Designing an antibody Fv against the exodeoxyribonuclease 7 small subunit

The target is the exodeoxyribonuclease 7 small subunit from Actinomycetota: MSEESLSYEQARAELVAVVEKLEAGGATLEESLGLWERGEKLADTCQAWLDGARERLEKARAAEA

The starting Fv, with heavy (HC) and light (LC) chains each numbered sequentially, is: VH: EVQLLESGGGLVQPGGSLRLSCAASGFTFSSNTMSWVRQAPGKGLEWVSSIFGKAGDTYYADSVKGRFTISRDNSKNTLYLQMNSLRAEDTAVYYCARFPFFPVLDPSGGIVWGQGTTVTVSS VL: QAVLTQPASLSASPGASASLTCTLRSGISVSSRYIYWYQQKPGSPPQYLLRYSSDSSKQQGSGVPSRFSGSKDASANAGILLISGLQSEDEADYYCMISSFISMVFGGGTKLTVL

In silico complex, binder last:
């Protein structure tokens, strides 16, 4: 499943799982790098959703003026 | 409120040892990566070491590998730095820091720093 | 070779703008990374200002004025902290930082003087 299709809730849940796996230990260096790279993409997805929500709220306030 | 309070700094001779502590409150300590960052007088910030929350995996800057040991006691919400074979260049203010892997997950949005504790290595 | 390079000092007049650069060493691309910025005043620990990866992936620290902003110069492989409308209280040391999965890497810091 590509991260472009993920909802905010799905991306956040996957990101939490990535953090939990990184923090649990036992991954090889290669596995840890892969998890980190996936986490960076998920974090960007989460941030994009939050920025979009903020923009919609700001536009709604400006339209009332 | 997230709070970090360092202690255990002091004056020590070269080759000596010192143990730093950092008392943490206001967050779930056991699930957060913790770090030590130091700043020598008149110099910039230097990352020293990090420790993961659950597994306790540890990482060190090359300048301290083999001499410093980071550890944590999750039951006491306390981070430690054991410093052995101290050198003059280890003289610095040592900060305890909570550093989220991915800040988007952290409502505070950033790294939380302690007040620092001063280590002076001098004859 | 330093991973992050910052100029040691910068001076600017009150009301002007300051552009603080943080250059990543060859082999580490600025385009894929969050650049974190911290302000430090004498006798105090560093304070988080903001992080920037792109205009759609950025965050201002709590209580940090909007006159502080982040950007990147891809051709110079550098992160940029822009401080507009400089005030005397902006006189401080400024550090950039990148995180990797196992460490934090700081630049050497820039001392900003407001004259």
């Amino acid at each position: 499943m590509s991260e472009e299709s993920l909802s905010y809730e799905q991306a956040r849940a996957e990101l939490v799982a990535v953090v939990e796996k990184l923090e649990a230990g036992g991954a090889t260096l290669e596995e840890s790098l892969g998890l980190w790279e996936r986490g960076e993409k998920l974090a960007d997805t989460c941030q994009a959703w939050l920025d979009g929500a903020r923009e919609r709220l700001e536009k709604a306030r400006a339209a009332e003026a | 409120e997230v709070q970090l309070l360092e202690s255990g700094g002091g004056l020590v001779q070269p080759g000596g040892s010192l143990r730093l502590s950092c008392a943490a409150s206001g967050f779930t300590f056991s699930s957060n990566t913790m770090s030590w960052v130091r700043q020598a007088p008149g110099k910039g910030l230097e990352w020293v070491s990090s420790i993961f929350g659950k597994a306790g995996d540890t990482y060190y800057a090359d300048s301290v590998k083999g001499r410093f040991t980071i550890s944590r006691d999750n039951s006491k919400n306390t981070l430690y730095l054991q410093m052995n074979s101290l050198r003059a260049e280890d003289t610095a203010v040592y900060y305890c820091a909570r550093f989220p892997f991915f800040p988007v997950l952290d409502p505070s949005g950033g790294i939380v720093w302690g007040q620092g504790t001063t280590v002076t290595v001098s004859s | 070779q330093a991973v992050l390079t910052q100029p040691a000092s910068l001076s600017a007049s009150p009301g002007a703008s300051a552009s603080l650069t943080c250059t990543l060493r060859s082999g580490i691309s600025v385009s894929s990374r969050y650049i974190y910025w911290y302000q430090q005043k004498p006798g105090s620990p560093p304070q988080y200002l903001l992080r920037y990866s792109s205009d759609s992936s950025k965050q201002q620290g709590s209580g940090v004025p909007s006159r502080f902003s982040g950007s990147k110069d891809a051709s110079a492989n550098a992160g940029i902290l822009l401080i507009s409308g400089l005030q005397s209280e902006d006189e401080a040391d400024y550090y950039c930082m990148i995180s990797s999965f196992i460490s934090m890497v700081f630049g050497g810091g820039t001392k900003l003087t407001v004259l």

Every structure and every effect on binding described here is computed rather than measured.

With HC S31→R + LC S56→H, the first candidate is predicted to bind much like the starting design, which is our reference, the best design so far. HC 31 only grazes target E23 as either residue. LC 56 trades glancing contact with target Q47, A48 and D51 for an equally faint touch on D44. Neither mutation is kept.

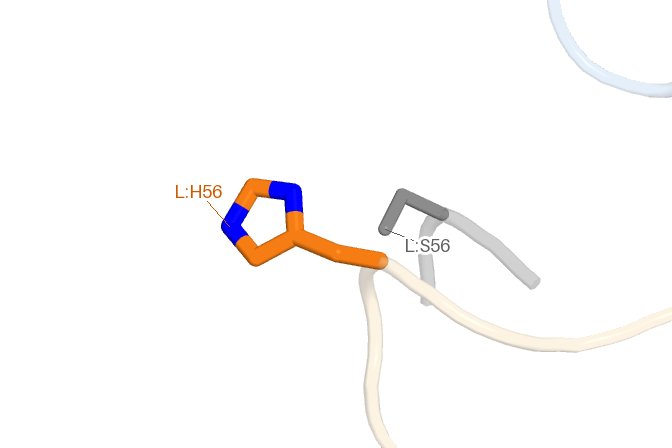
LC S56→H, with the old binder overlaid on the new pose, the old side chain gray and the new one orange; target residues, blue in close-ups, are too distant to appear. These views use one predicted model apiece and draw its polar contacts as dashes; the text counts only contacts that most of the models share.

Carrying HC A55→Y, the binder is expected to bind worse than the reference. The alanine rests against target A24 and shares a backbone-to-backbone hydrogen bond with target E23. The tyrosine version cannot be placed reliably, so we can only infer that a bulky ring crowds this close approach. Alanine stays.

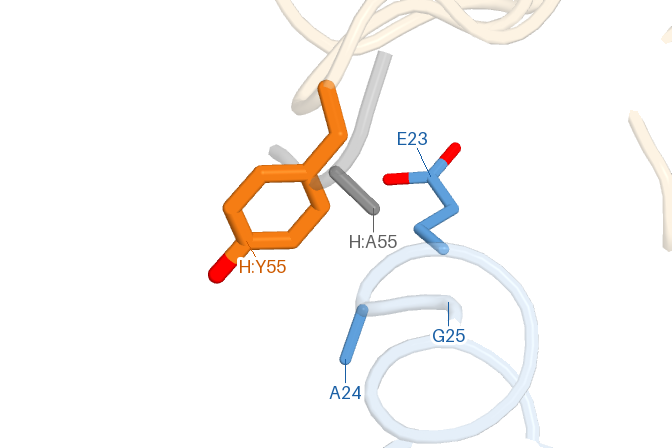
HC A55→Y beside target E23, A24 and G25.

Here's the takeaway for HC F102→V: predicted binding deteriorates. The phenylalanine lies across a helical surface formed by target L15, V19, W36, G39, E40 and A43. Valine yields no trustworthy model, and is probably too short to cover that patch. The mutation is dropped.

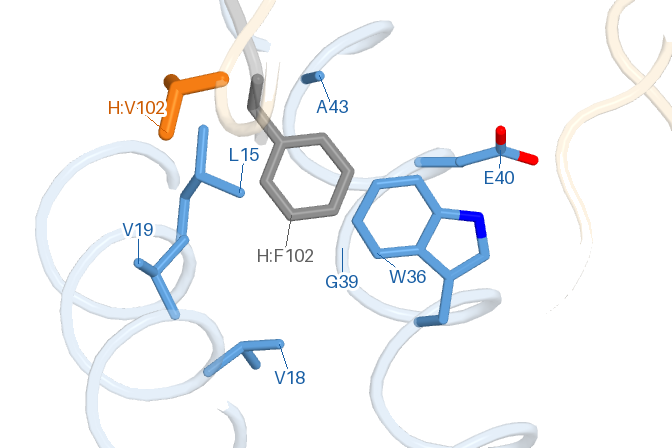
HC F102→V among target L15, V18, V19, W36, G39, E40 and A43.

HC F102→H is predicted to be detrimental relative to the reference. Histidine offers the same patch a flat ring, but a smaller and more polar one. Its contacts are uncertain, though the result suggests that the surface around target L15, V19 and W36 needs hydrophobic area as well as flatness. The reference stands.

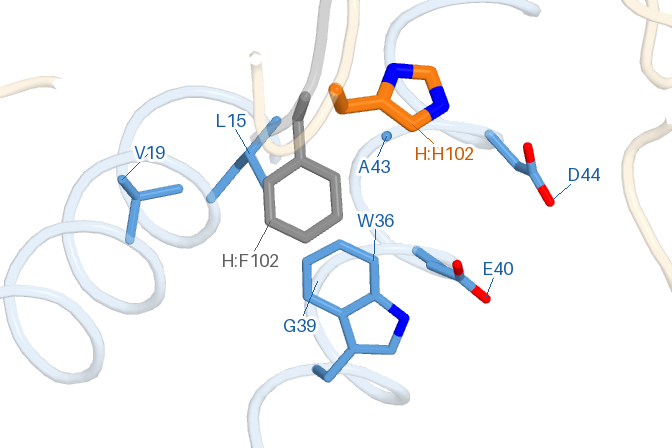
HC F102→H among target L15, V19, W36, G39, E40, A43 and D44.

With LC F101→I, the binder may well bind less avidly, according to the prediction. This light-chain phenylalanine sits against target L29, S32, L33 and W36, while the isoleucine version has no well-defined placement. Both residues are hydrophobic, so the breadth of the ring is presumably what matters. We keep phenylalanine.

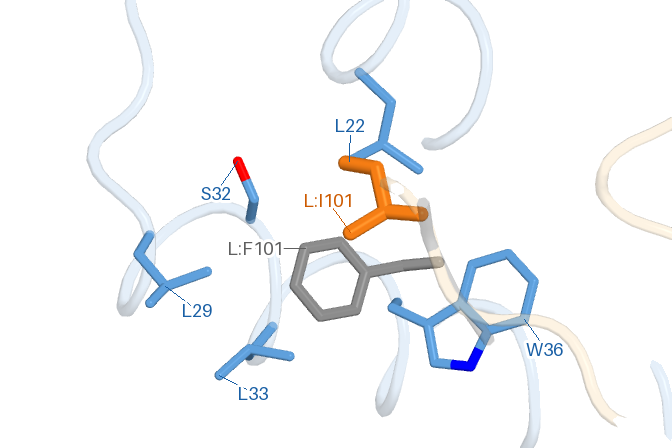
LC F101→I with target L22, L29, S32, L33 and W36.

Carrying HC F102→P + LC S99→A, the candidate is modelled as a weaker binder than the reference. Proline removes the ring from the patch around target V19 and W36 and constrains the loop backbone, while alanine replaces a serine that only brushes W36. Proline is the likelier cause, but the structure is uncertain and the two effects cannot be separated. Both are discarded.

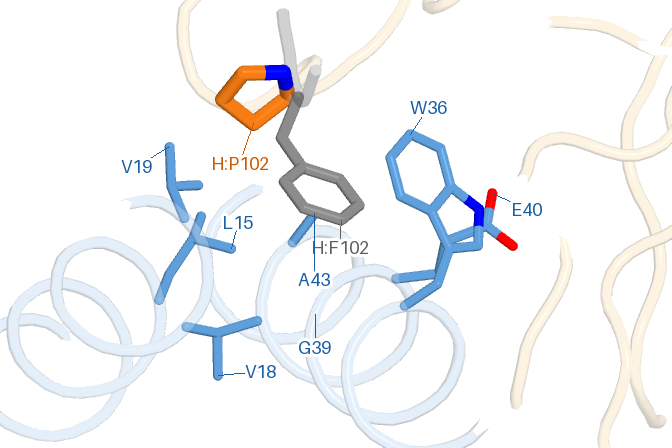
HC F102→P among target L15, V18, V19, W36, G39, E40 and A43.

For HC V104→M + LC Y34→I, the takeaway is that computed binding declines. In the reference, HC V104 contacts target A43 and C46, and LC Y34 hydrogen-bonds to target D44. No dependable complex emerges for the pair. Isoleucine's side chain cannot make that bond, and the long, flexible methionine may fit poorly; either could be responsible, and neither is kept.

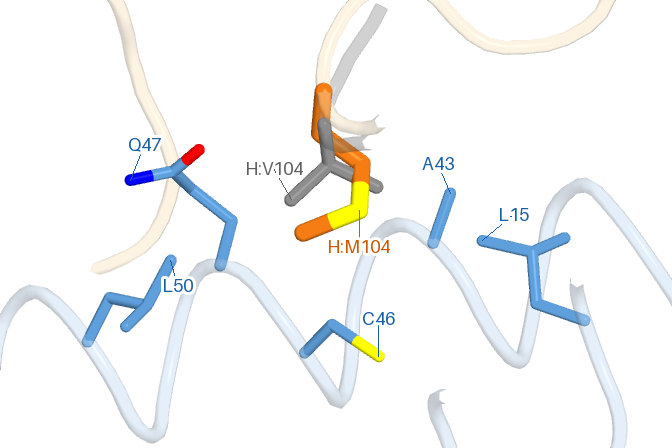
HC V104→M near target L15, A43, C46, Q47 and L50.

HC K54→R + HC V104→I is expected to be beneficial for binding. At HC 104, in the third hypervariable loop (CDR-H3), isoleucine keeps valine's contacts with target A43 and C46 and extends along the helix to Q47 and L50. HC 54 stays peripheral, skimming target E20 and E23 as lysine and only E23 as arginine. The added packing is a plausible explanation, although neither mutation is tested alone. This candidate becomes the reference.

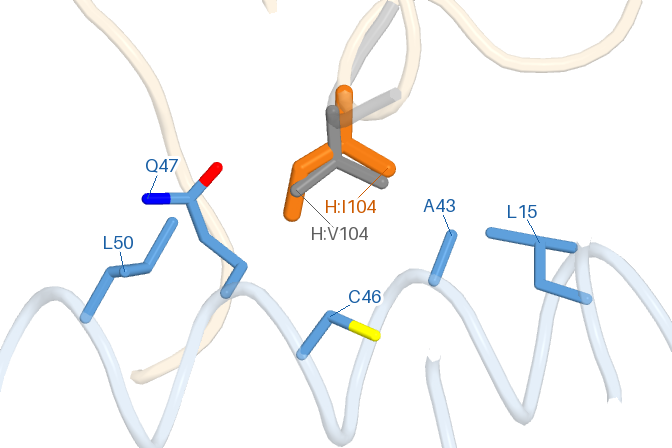
HC V104→I near target L15, A43, C46, Q47 and L50.

With HC F52→E, the binder is predicted to bind far less avidly. The phenylalanine, in CDR-H2, leans on target L22 and E23. The glutamate version cannot be positioned with confidence, but a negative charge here would probably be poorly hydrated beside the leucine and repelled by the target's glutamate. The mutation is rejected.

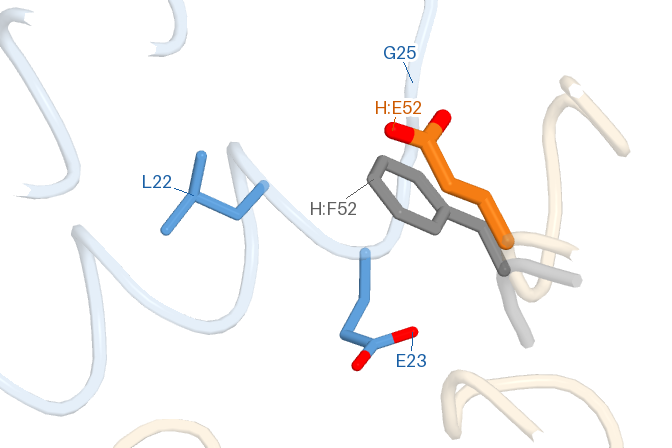
HC F52→E beside target L22, E23 and G25.

Carrying HC G53→N, the binder falls below the reference in predicted binding. The glycine hydrogen-bonds through its backbone to target E23, and the asparagine model is too uncertain to say what becomes of that bond. Glycine takes little room and permits unusual backbone angles, and the loop may need either property. It stays.

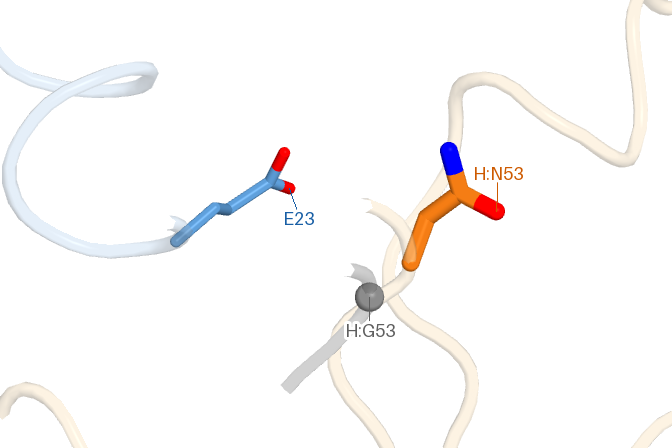
HC G53→N beside target E23.

The takeaway for HC F52→L is that modelled binding improves. Where phenylalanine presses on target L22 and E23, leucine makes only light contact with L22, E23 and G25. Its neighbours gain, however: HC R54 forms a backbone-to-backbone hydrogen bond with target E23, and HC A55 settles against target G25. A smaller side chain that is still nonpolar seems to let the loop seat more closely. This candidate is the new reference.

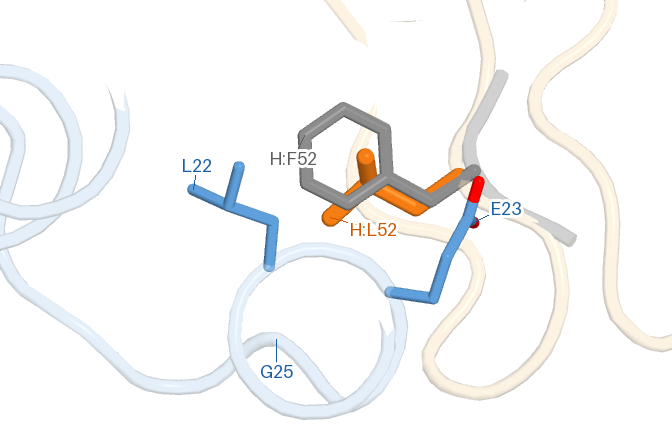
HC F52→L beside target L22, E23 and G25.

LC I102→G is predicted to be strongly detrimental. This CDR-L3 isoleucine has no persistent contact with the target, and the glycine version gives no reliable structure, so contacts do not explain the loss. Perhaps the side chain supports the loop that presents LC F101. Isoleucine is retained.

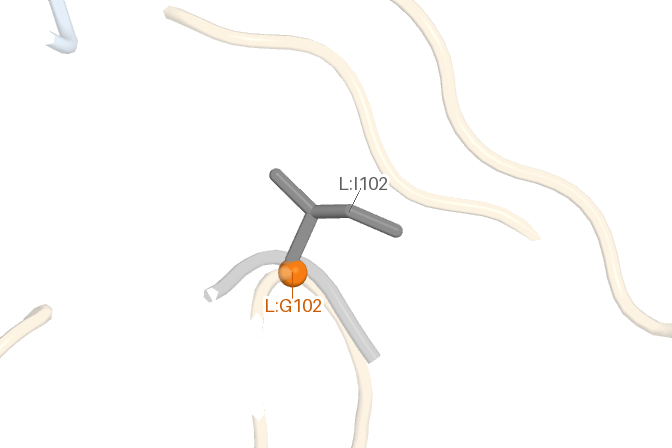
LC I102→G, with no target residue near enough to be drawn.

With HC L105→Y + LC R51→S, the binder is expected to hold the target much more weakly. In the reference, HC L105 nestles against target R12, L15 and V16, and the framework residue LC R51 hydrogen-bonds to target Q47. Tyrosine may be too large for the first site and serine too short for the second, but the new arrangement is unresolved and the blame cannot be divided. Neither goes forward.

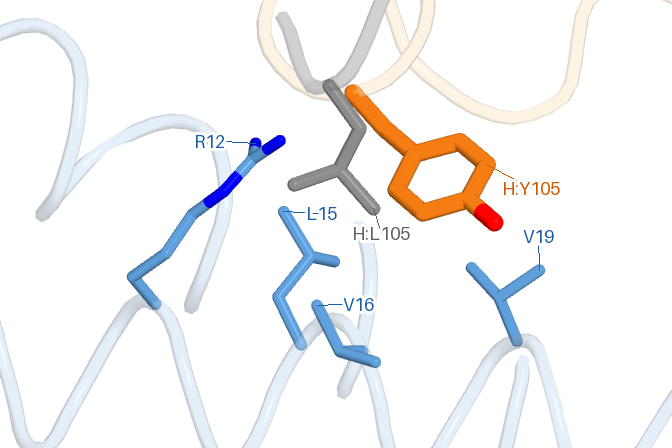
HC L105→Y with target R12, L15, V16 and V19.

Carrying LC S99→R, the candidate is computed to bind better than the reference. Both serine and arginine only graze target W36, and target Q47 loses its hydrogen bonds to LC R51 and the backbone of LC K58. These contacts do not account for the gain. Longer-range attraction to an acidic target is one possibility. The arginine joins the reference.

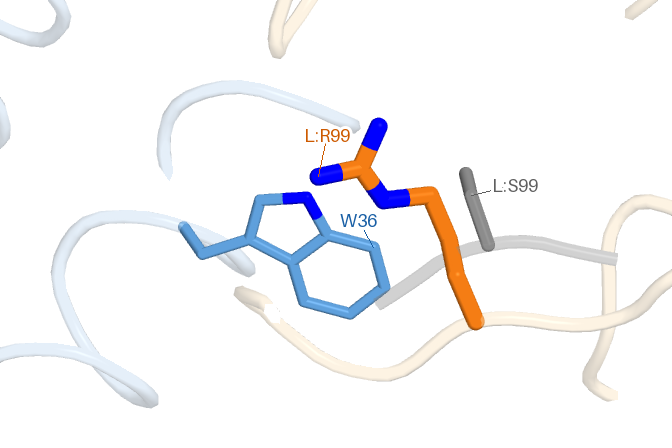
LC S99→R beside target W36.

Here's the takeaway for HC N32→R + HC D57→V: predicted binding deteriorates sharply. HC 32 stays at the fringe of target E23. HC D57 hydrogen-bonds to the backbone of target G26, whereas valine merely skims target A27, T28, L29 and S32. Farther away, HC F102 loses contact with target V18 and L22. Losing the polar anchor may shift the binder, though the arginine could also contribute. Both mutations are dropped.

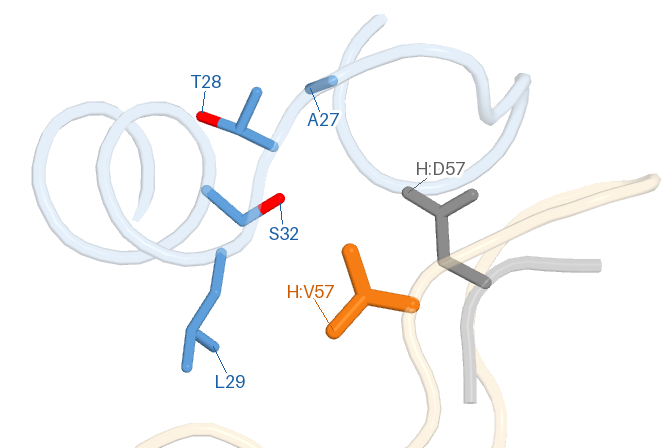
HC D57→V near target A27, T28, L29 and S32, with the old binder overlaid on the new pose.

HC F102→Y + LC S57→K is likely, on the predictions, to benefit binding. Tyrosine keeps the ring on target L15, V19, W36, G39 and E40, exchanges V18 and L22 for A43, and adds a hydrogen bond to the W36 backbone. Unlike valine, histidine or proline, it preserves the six-membered aromatic ring. At LC 57, serine's hydrogen bond to target D44 gives way to a lysine lying against that acidic residue, and LC Q59 gains contact with target Q47. Either mutation may supply the gain, and both enter the reference.

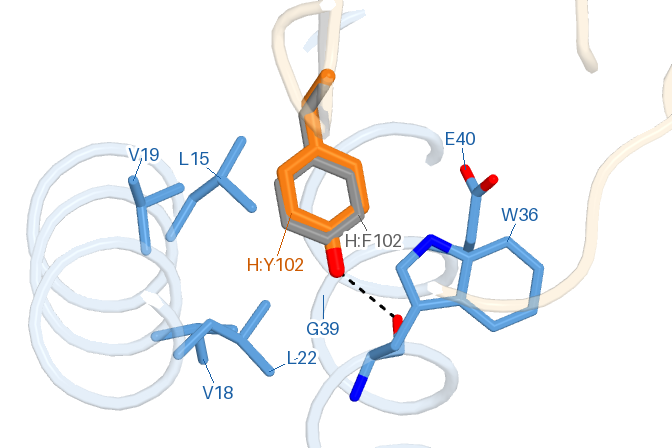
HC F102→Y among target L15, V18, V19, L22, W36, G39 and E40.

With LC S56→F, the binder is predicted to bind about as before. Neither residue makes lasting contact with the target from this CDR-L2 position, so the added ring apparently has nothing to grip. The reference is unchanged.

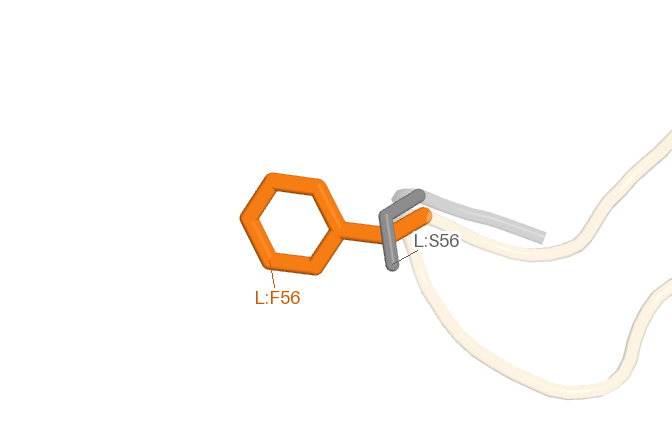
LC S56→F, with no target residue near enough to be drawn.

The best design overall carries HC F52→L + HC K54→R + HC F102→Y + HC V104→I + LC S57→K + LC S99→R. Its interface is modelled with confidence, and its predicted binding is far better than that of the starting design.

Its sequence is: VH: EVQLLESGGGLVQPGGSLRLSCAASGFTFSSNTMSWVRQAPGKGLEWVSSILGRAGDTYYADSVKGRFTISRDNSKNTLYLQMNSLRAEDTAVYYCARFPFYPILDPSGGIVWGQGTTVTVSS VL: QAVLTQPASLSASPGASASLTCTLRSGISVSSRYIYWYQQKPGSPPQYLLRYSSDSKKQQGSGVPSRFSGSKDASANAGILLISGLQSEDEADYYCMIRSFISMVFGGGTKLTVL

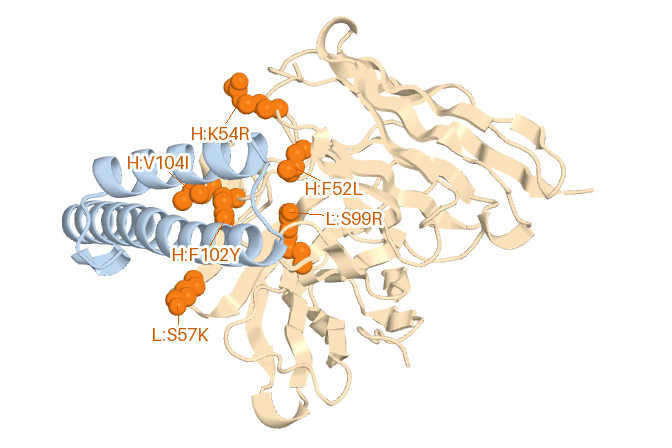
The whole final complex, with the target pale blue, the binder pale orange and the side chains that differ from the start shown as orange spheres.

On this target, the predictions favor a CDR-H3 that covers the helices with well-fitted hydrophobic side chains. That means phenylalanine or tyrosine at HC 102, over target L15, V19 and W36, with tyrosine adding a hydrogen bond. It also means a branched aliphatic residue at HC 104, where isoleucine reaches target L50. HC L105 against target R12, L15 and V16, HC F101 against target L22 and E23, and an aromatic LC F101 beside target W36 complete this core.

They also favor polar anchors on either side. Target E23 is held by HC T33 and the backbones of HC G53, R54 and A55, while HC D57 bonds to the backbone of target G26. This arrangement appears to suit a modest nonpolar residue at HC 52 and small ones at HC 53 and 55. The acidic target residues E40 and D44 meet donors and positive charges: LC R51 forms a salt bridge with the first, and LC Y34 and K57 engage the second. Arginine is preferred at LC 99, for reasons that remain unclear.

The predictions argue against shrinking the rings at HC 102 or LC 101, placing an acid at HC 52, enlarging HC 53 or 55, or removing the side chain of LC I102, even though it makes no regular contact with the target. Changes at HC 31 and LC 56 appear to offer little.